Side-chain changes in an antibody Fv modeled against a STAS domain protein

The target was a STAS domain-containing protein from Burkholderiales.

Target sequence: MNATPKPARAPEVGDTLLRLPATVQLANASALWREWESKLRAEAAGVSAQAGREVRLNAAELTAFDSSALSLLLSCARLCRQHGLNLEVHSAPPALRDLARLYGLDVLLWPGAVPA

Starting Fv, with VH and VL each numbered sequentially: VH: EVQLVQSGAEVKKPGESLKISCKGSGYTFTDHFIGWVRQMPGKGLEWMGMILPGFDLIYYSEKFKVQVTISADKSISTAYLQWSSLKASDTAMYYCARDDIATGIFGAYWGQGTLVTVSS VL: DIVMTQTPLSLSVTPGQPASISCRSSQSLLRSNGKNRLHWYLQKPGQSPQLLIYEASNRLSGVPDRFSGSGSGTDFTLKISRVEAEDVGVYYCMQHVQLPYTFGQGTKVEIK

The two are predicted to dock like this:
Amino acid sequence: MNATPKPARAPEVGDTLLRLPATVQLANASALWREWESKLRAEAAGVSAQAGREVRLNAAELTAFDSSALSLLLSCARLCRQHGLNLEVHSAPPALRDLARLYGLDVLLWPGAVPA
Amino acid sequence: EVQLVQSGAEVKKPGESLKISCKGSGYTFTDHFIGWVRQMPGKGLEWMGMILPGFDLIYYSEKFKVQVTISADKSISTAYLQWSSLKASDTAMYYCARDDIATGIFGAYWGQGTLVTVSS
Amino acid sequence: DIVMTQTPLSLSVTPGQPASISCRSSQSLLRSNGKNRLHWYLQKPGQSPQLLIYEASNRLSGVPDRFSGSGSGTDFTLKISRVEAEDVGVYYCMQHVQLPYTFGQGTKVEIK
Repeated sequence: MNATPKPARAPEVGDTLLRLPATVQLANASALWREWESKLRAEAAGVSAQAGREVRLNAAELTAFDSSALSLLLSCARLCRQHGLNLEVHSAPPALRDLARLYGLDVLLWPGAVPA
Repeated sequence: EVQLVQSGAEVKKPGESLKISCKGSGYTFTDHFIGWVRQMPGKGLEWMGMILPGFDLIYYSEKFKVQVTISADKSISTAYLQWSSLKASDTAMYYCARDDIATGIFGAYWGQGTLVTVSS
Repeated sequence: DIVMTQTPLSLSVTPGQPASISCRSSQSLLRSNGKNRLHWYLQKPGQSPQLLIYEASNRLSGVPDRFSGSGSGTDFTLKISRVEAEDVGVYYCMQHVQLPYTFGQGTKVEIK
């Protein structure tokens, strides 16, 4: 048997399959969800199998968005909850977090951080 | 094809309980807030609170927080507004309206209203 | 709470004449995404409210082009270029920025 590779550390959000593109708006949000749903299920199953608690999503590239970005993130959060996991959204623009606060959704979308 | 259908008019006495309903169809019920709006006779519109049924996330206007309970039953796509003990001052028209997270639009869809009359 | 103040509270208009309704907020409704979260509704007699203008200036599909919204920050205006009989009712502005969401007092529009 070949030596088993040892991972250096748990993958960061930047190393996952789920990276928000630069633009998430009404026109493309549904297509993004359709593309991501199976990938997110696989990631959640893998995280659960390794006794992990969070699925990480990278928002570092996001620059243009409307409220549909929140709807996409809620779909992601719901799927993670079905697997007993939390969604962690990393590197989100301040304007997206401000938009989430308008609805009181920050408690759902940023649960991995101690309340700011 | 999105519709919000509310329960029928109610005539009640002070001290009685009441639960009125708002059934959503033509969309994924769990993905949107449902807001409740009161209109007292001859008066303007007052936002009472809202629920996101997929997460049981409920927000109230402070004025209404102890007066009503907002809830939902996801299995039948229905939101509720409930009083444990009605007062004559609860006489009003009550509307539900969808608060669409994806578009950022409140009130593109409204229920037809439920008239609640509370009198001795 | 954000206070929404409408003026005038009542407006009597000759058919075919313009109408203008002002809505002022106690705090800015402009968000960091560049949108003003201010909506305009019409409640016709005996009906549920109906959305006319969302985010200050966007006309909802199916709303006649004689309706227009303008303004930013704390000052907003709804204009009806030529009032028609079916425009009778009470107009409300609403802020959609901060819980609890709040409406203006309403502006009743009547035909002379």

Every structure and binding effect described here was predicted by computation, and none was measured.

The first candidate modeled was VL Y101S, and it appeared to impair binding severely. VL Tyr101, in CDR-L3, had hydrogen-bonded to the backbone of target Leu102. With serine, the Fv could not be placed reliably on the target, presumably because so short a side chain could not reach that backbone. The starting design remained the incumbent, the best so far.

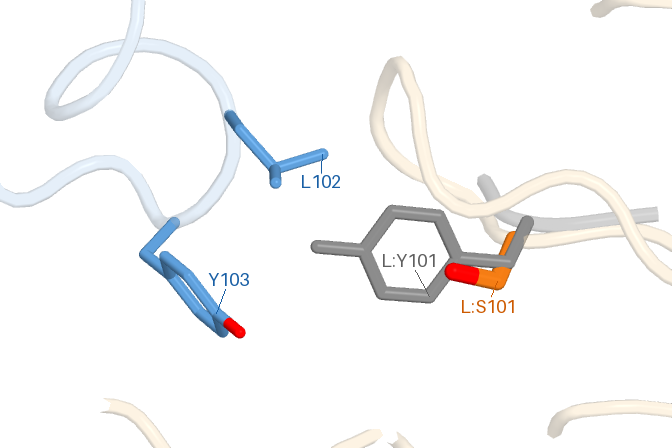
VL Y101S is shown beside target Leu102 and Tyr103, with the old side chain gray, the new one orange and target residues blue. The close-ups each come from a single predicted structure, whose polar contacts are dashed; the text follows the consensus of the predictions, so the two can differ.

VL R37K rendered the Fv a weaker predicted binder and was discarded. In CDR-L1, arginine had rested against target Leu102 and Tyr103 and hydrogen-bonded to the latter. Lysine kept the charge but gave no dependable complex, which suggested that positive charge alone did not account for the fit.

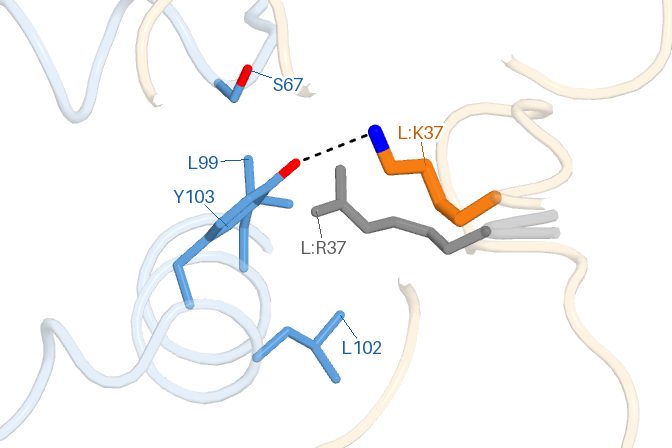
VL R37K is shown with target Ser67, Leu99, Leu102 and Tyr103.

For VH D31E, the computed outcome against the incumbent was a wash. This CDR-H1 residue gave up its salt bridge to target Arg78 and, as the longer glutamate, only grazed target Ser75. The bridge therefore seemed dispensable. The incumbent stayed.

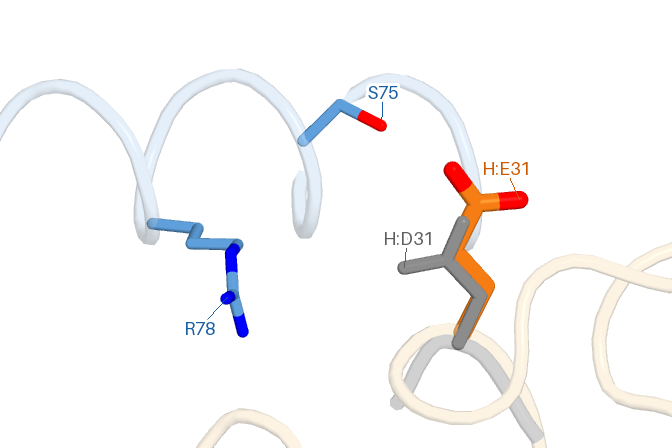
VH D31E is shown with target Ser75 and Arg78.

The VH A102G candidate was predicted to bind far less strongly and was rejected. This CDR-H3 alanine had packed against target Ser68, and their backbones had shared a hydrogen bond. Glycine can make the same bond, yet no convincing complex emerged. Removing the methyl group may have left the loop too flexible to hold its position.

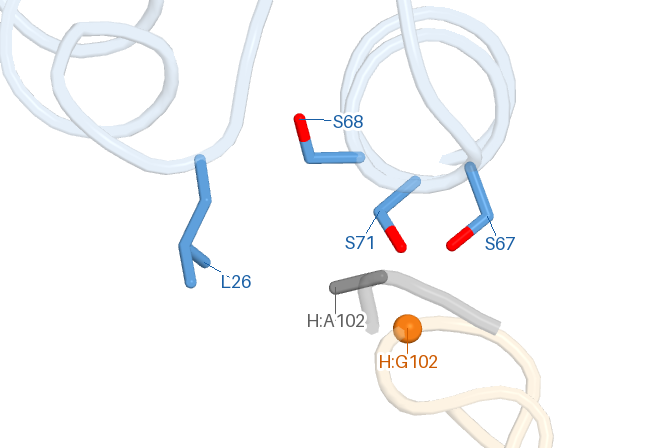
VH A102G is shown with target Leu26, Ser67, Ser68 and Ser71.

VH D99L + VL V97A, placed in the incumbent, shifted predicted binding favorably. In CDR-H3, a hydrogen bond from aspartate to target Tyr103 gave way to leucine packing, while VH Phe33 lost its contact with that tyrosine. VL residue 97, in CDR-L3, only brushed target Leu102 before and after. Burying leucine beside an aromatic ring plausibly cost less than burying a charge, although neither change was tested alone. Both were carried forward.

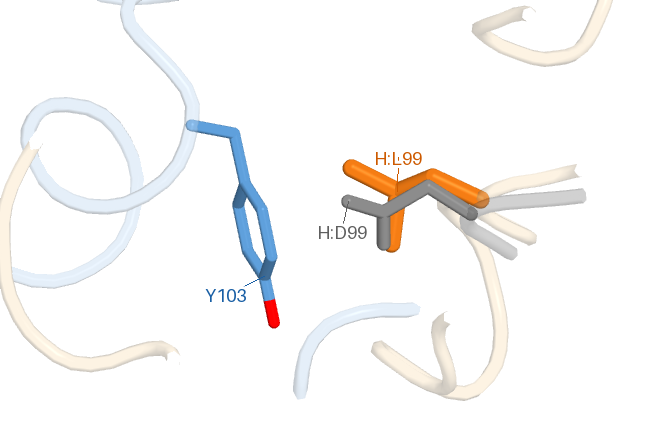
VH D99L is shown with target Tyr103.

Modeled next was VH G54D, which appeared to enhance binding greatly. The CDR-H2 glycine had made no lasting contact. Aspartate lay against target Arg78 and formed a salt bridge with it, and a backbone hydrogen bond linked the residue to target Arg81. Setting an acid beside these helical arginines apparently outweighed the lost contact between VH Leu57 and target Leu108. This candidate became the incumbent.

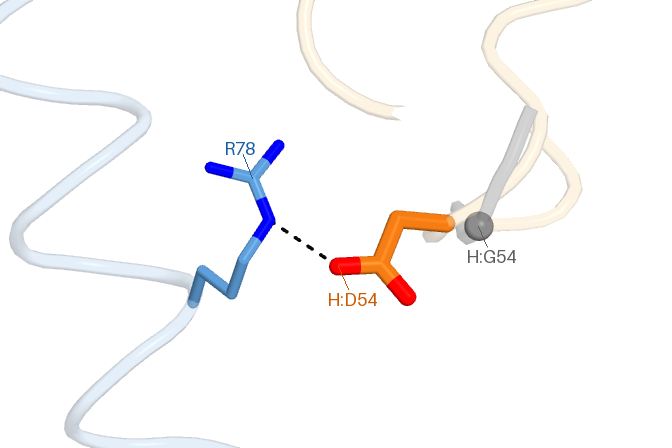
VH G54D is shown with target Arg78.

VH F55W made the Fv neither clearly stronger nor weaker in predicted binding and was not kept. The CDR-H2 phenylalanine had nestled among target Leu74, Ala77, Arg78, Arg81 and Leu108, and tryptophan retained all but Leu74. VH Leu52 also lost target Leu74, whereas VH Asp54 gained a salt bridge to target Arg81 and VH Leu57 reached target Val107 and Leu108. The gains and losses seemed to cancel.

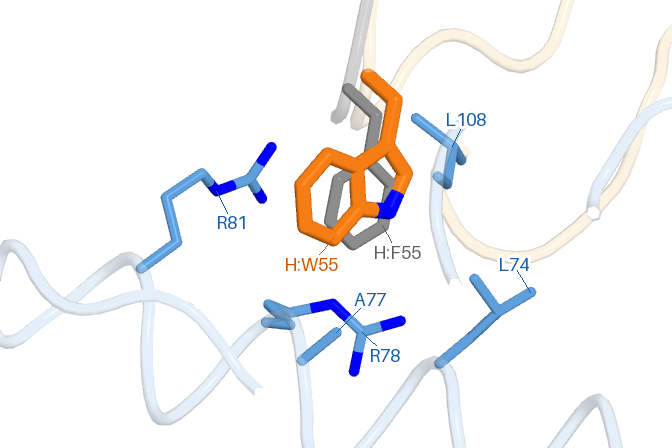
VH F55W is shown with target Leu74, Ala77, Arg78, Arg81 and Leu108.

Relative to the incumbent, the computed outcome for VH L99G+A102G+A108L was a heavy loss, and the changes were dropped. In CDR-H3, Leu99 had contacted target Tyr103 and Ala102 target Ser68, while VH Ala108 had no regular partner. The candidate had no trustworthy binding geometry. VH A102G had been damaging alone and might have sufficed here.

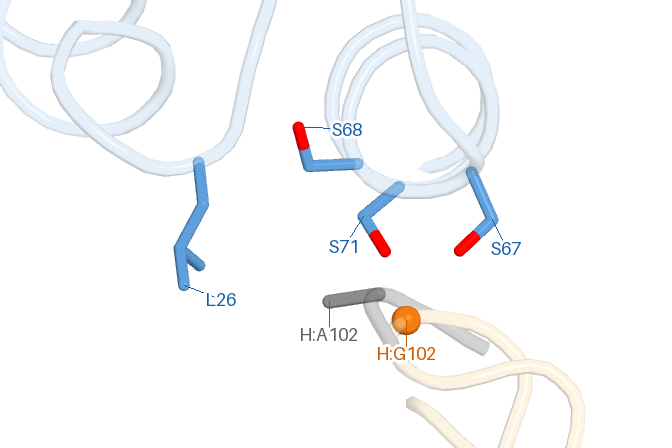
VH A102G is shown with target Leu26, Ser67, Ser68 and Ser71.

The VH M50E+L99P+G104L candidate was expected to bind much less strongly and was set aside. VH residue 50, in CDR-H2, still only skimmed target Tyr103. In CDR-H3, proline lost the packing on that tyrosine, while the new leucine engaged both it and target Leu70. VH Ile101 stopped packing against target Leu70 and Ser71. New backbone hydrogen bonds apparently could not compensate for a rearranged loop, though the added charge may also have hurt.

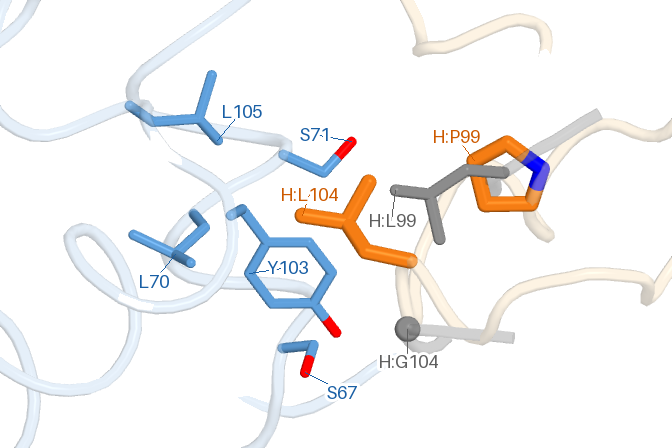
VH L99P+G104L is shown with target Ser67, Leu70, Ser71, Tyr103 and Leu105.

VH G104L, introduced alone into the incumbent, shifted predicted binding unfavorably. Glycine had lightly touched target Ser67 and Tyr103, whereas leucine pressed against both and against target Leu99. Elsewhere, VH Asp54 lost its backbone hydrogen bond to target Arg81. The added packing was not enough, perhaps because the loop needed glycine's small size or backbone freedom. Glycine was retained.

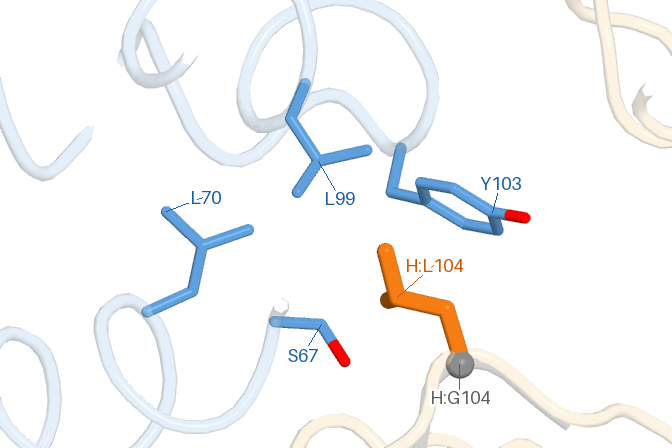
VH G104L is shown with target Ser67, Leu70, Leu99 and Tyr103.

When VH F33L+L52G + VL A97S was modeled, it appeared to impair binding sharply, so the incumbent stood. VH Phe33 in CDR-H1 had covered target Leu105, VH Leu52 in CDR-H2 had met target Leu74, and VL Ala97 had scarcely reached target Leu102. No reliable complex was obtained. Shrinking two hydrophobic side chains may have left gaps, but the effects could not be separated.

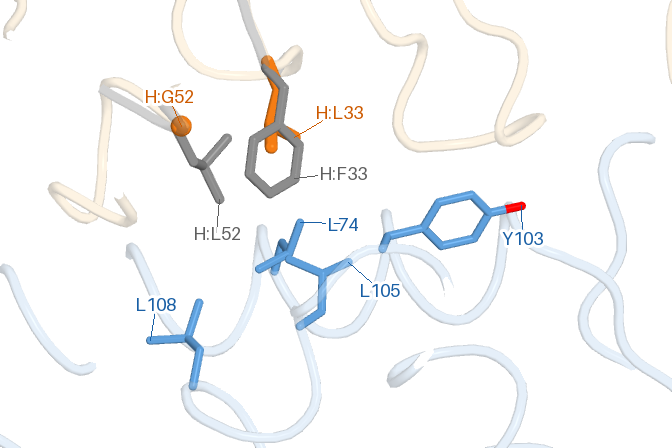
VH F33L+L52G, overlaid on the incumbent's pose, is shown with target Leu74, Tyr103, Leu105 and Leu108.

VH D31W+H32D + VL R37Y rendered the Fv a stronger predicted binder. VH Trp31 packed against target Arg78 in place of the old salt bridge, and neighboring VH residue 32 remained without a steady contact. VL Tyr37 kept the contact with target Leu102 but gave up those with Tyr103. Aromatic rings can lie well against both arginine and leucine, which might explain the gain despite lost packing at VH Leu52 and Ala102. No single change could be credited, and all three entered the incumbent.

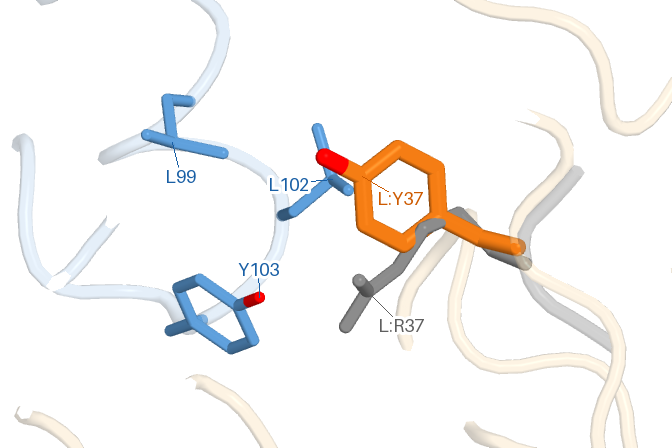
VL R37Y is shown with target Leu99, Leu102 and Tyr103.

With this new incumbent as the reference, the predicted outcome for VH G104V + VL Y37F was a loss. Valine packed against target Tyr103, which glycine had only grazed, and phenylalanine reached target Leu99 as well as Leu102. As with VH G104L, filling the glycine position may have strained the loop, although removing the tyrosine hydroxyl could also have mattered. Neither change was kept.

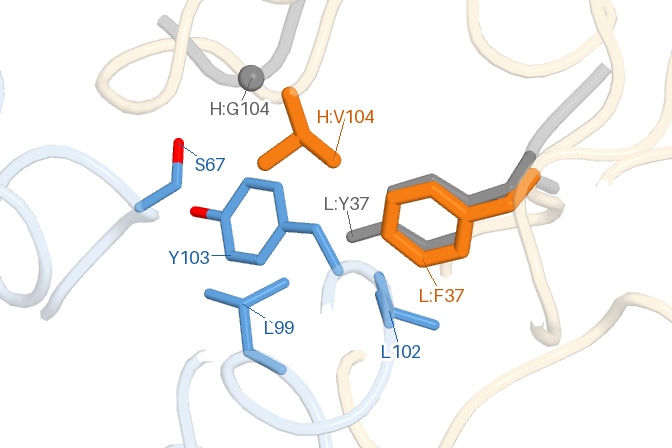
VH G104V + VL Y37F is shown with target Ser67, Leu99, Leu102 and Tyr103.

The VH D54E + VL Y37L candidate was computed to bind far more weakly and was discarded. Glutamate preserved the packing and salt bridge with target Arg78, and leucine still met target Leu102. The contacts thus did not explain the result. A more flexible acid and the loss of a ring were both possible causes.

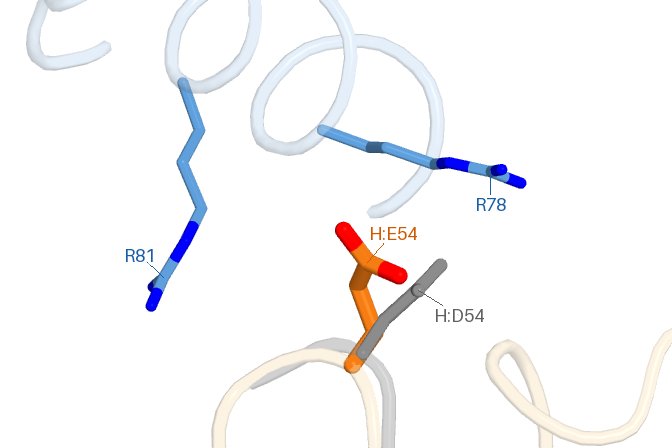
VH D54E is shown with target Arg78 and Arg81.

Placing VH F55D+A102H in the incumbent lowered predicted binding, and the pair was dropped. Aspartate formed salt bridges with target Arg78 and Arg81 and kept Leu108, but lost the ring's contacts with Leu74 and Ala77. Histidine retained the backbone bond to target Ser68 and added contacts with target Leu26, Ser67 and Ser71. VH Ile101 also left target Leu74, suggesting that the new polar interactions did not repay the lost hydrophobic cover.

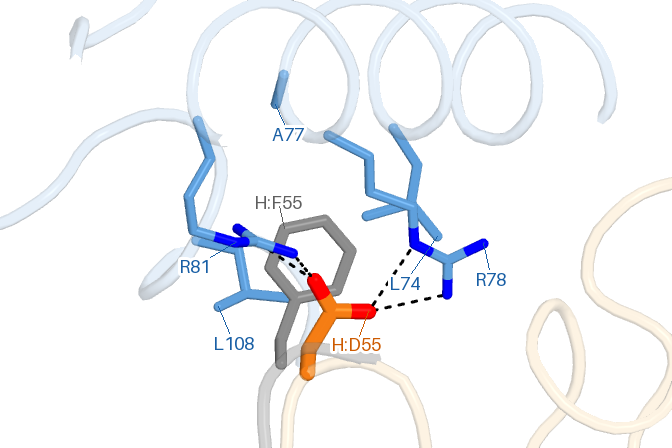
VH F55D is shown with target Leu74, Ala77, Arg78, Arg81 and Leu108.

The next change modeled, VH T103Y, appeared to leave binding essentially unaffected. Like threonine, tyrosine at this CDR-H3 position leaned on Leu26 in a target loop. VH Ile101 and Ala102 gained backbone hydrogen bonds to target Ser67 without evident benefit. The site seemed to have room for a ring but no need of one, and threonine stayed.

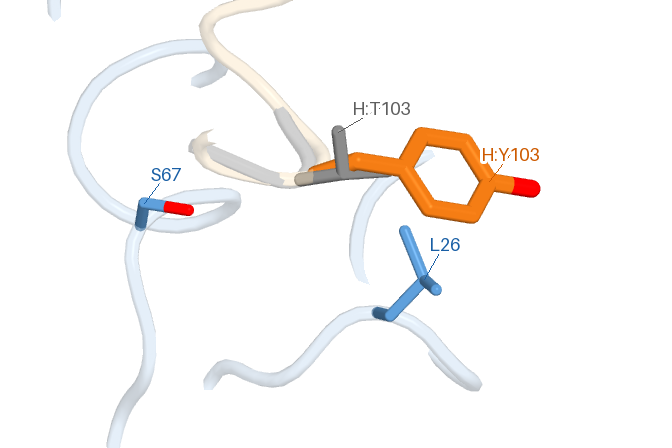
VH T103Y is shown with target Leu26 and Ser67.

VH F55Q + VL S32W+A97T made the Fv a much weaker predicted binder and was rejected. The changes removed the ring lying between target Leu74 and Leu108, replaced a CDR-L1 serine hydrogen-bonded to target Asp98, and enlarged a residue at the edge of target Leu102. The complex could not be modeled with confidence, so lost packing and crowding by tryptophan remained conjectures.

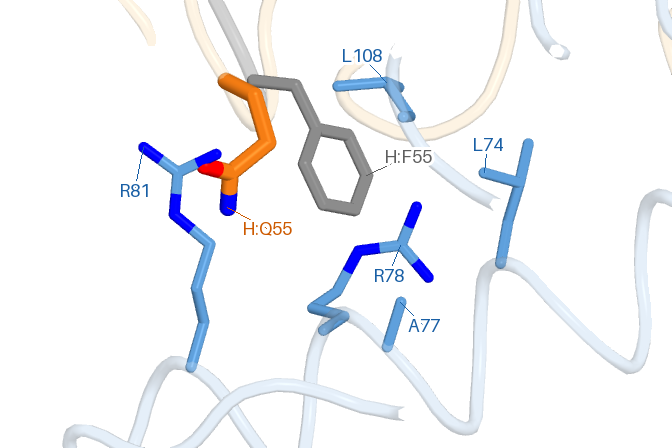
VH F55Q, overlaid on the incumbent's pose, is shown with target Leu74, Ala77, Arg78, Arg81 and Leu108.

The best design overall carried VH D31W+H32D+G54D+D99L and VL R37Y+V97A. It was predicted to bind far better than the starting Fv, through a confidently modeled interface.

Final sequence: VH: EVQLVQSGAEVKKPGESLKISCKGSGYTFTWDFIGWVRQMPGKGLEWMGMILPDFDLIYYSEKFKVQVTISADKSISTAYLQWSSLKASDTAMYYCARLDIATGIFGAYWGQGTLVTVSS VL: DIVMTQTPLSLSVTPGQPASISCRSSQSLLRSNGKNYLHWYLQKPGQSPQLLIYEASNRLSGVPDRFSGSGSGTDFTLKISRVEAEDVGVYYCMQHAQLPYTFGQGTKVEIK

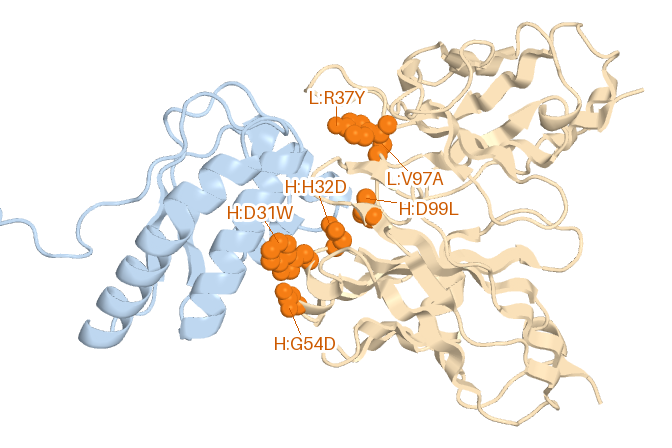
The final complex is shown with the target pale blue, the Fv pale orange and side chains that differ from the start as orange spheres.

The predictions favored a binder that covered the target's hydrophobic helical surface and set an acid beside target Arg78. Aspartate at VH 54 gave the clearest single gain, while VH 55 accepted either phenylalanine or tryptophan. VH Phe33 and Ile101 together covered target Leu70, Leu74 and Leu105. Leucine at VH 99, tryptophan at VH 31 and tyrosine at VL 37, facing target Tyr103, Arg78 and Leu102 respectively, were favored as parts of combinations.

The models also favored keeping VL Tyr101 for its reach to the target backbone, alanine at VH 102 and glycine at VH 104. They argued against lysine at VL 37, glycine at VH 102 and bulk at VH 104. They likewise disfavored combinations that made VH 55 polar, shrank VH 33 and 52, put glycine or proline at VH 99, or paired glutamate at VH 54 with leucine at VL 37. Added contacts alone were a poor guide to predicted binding.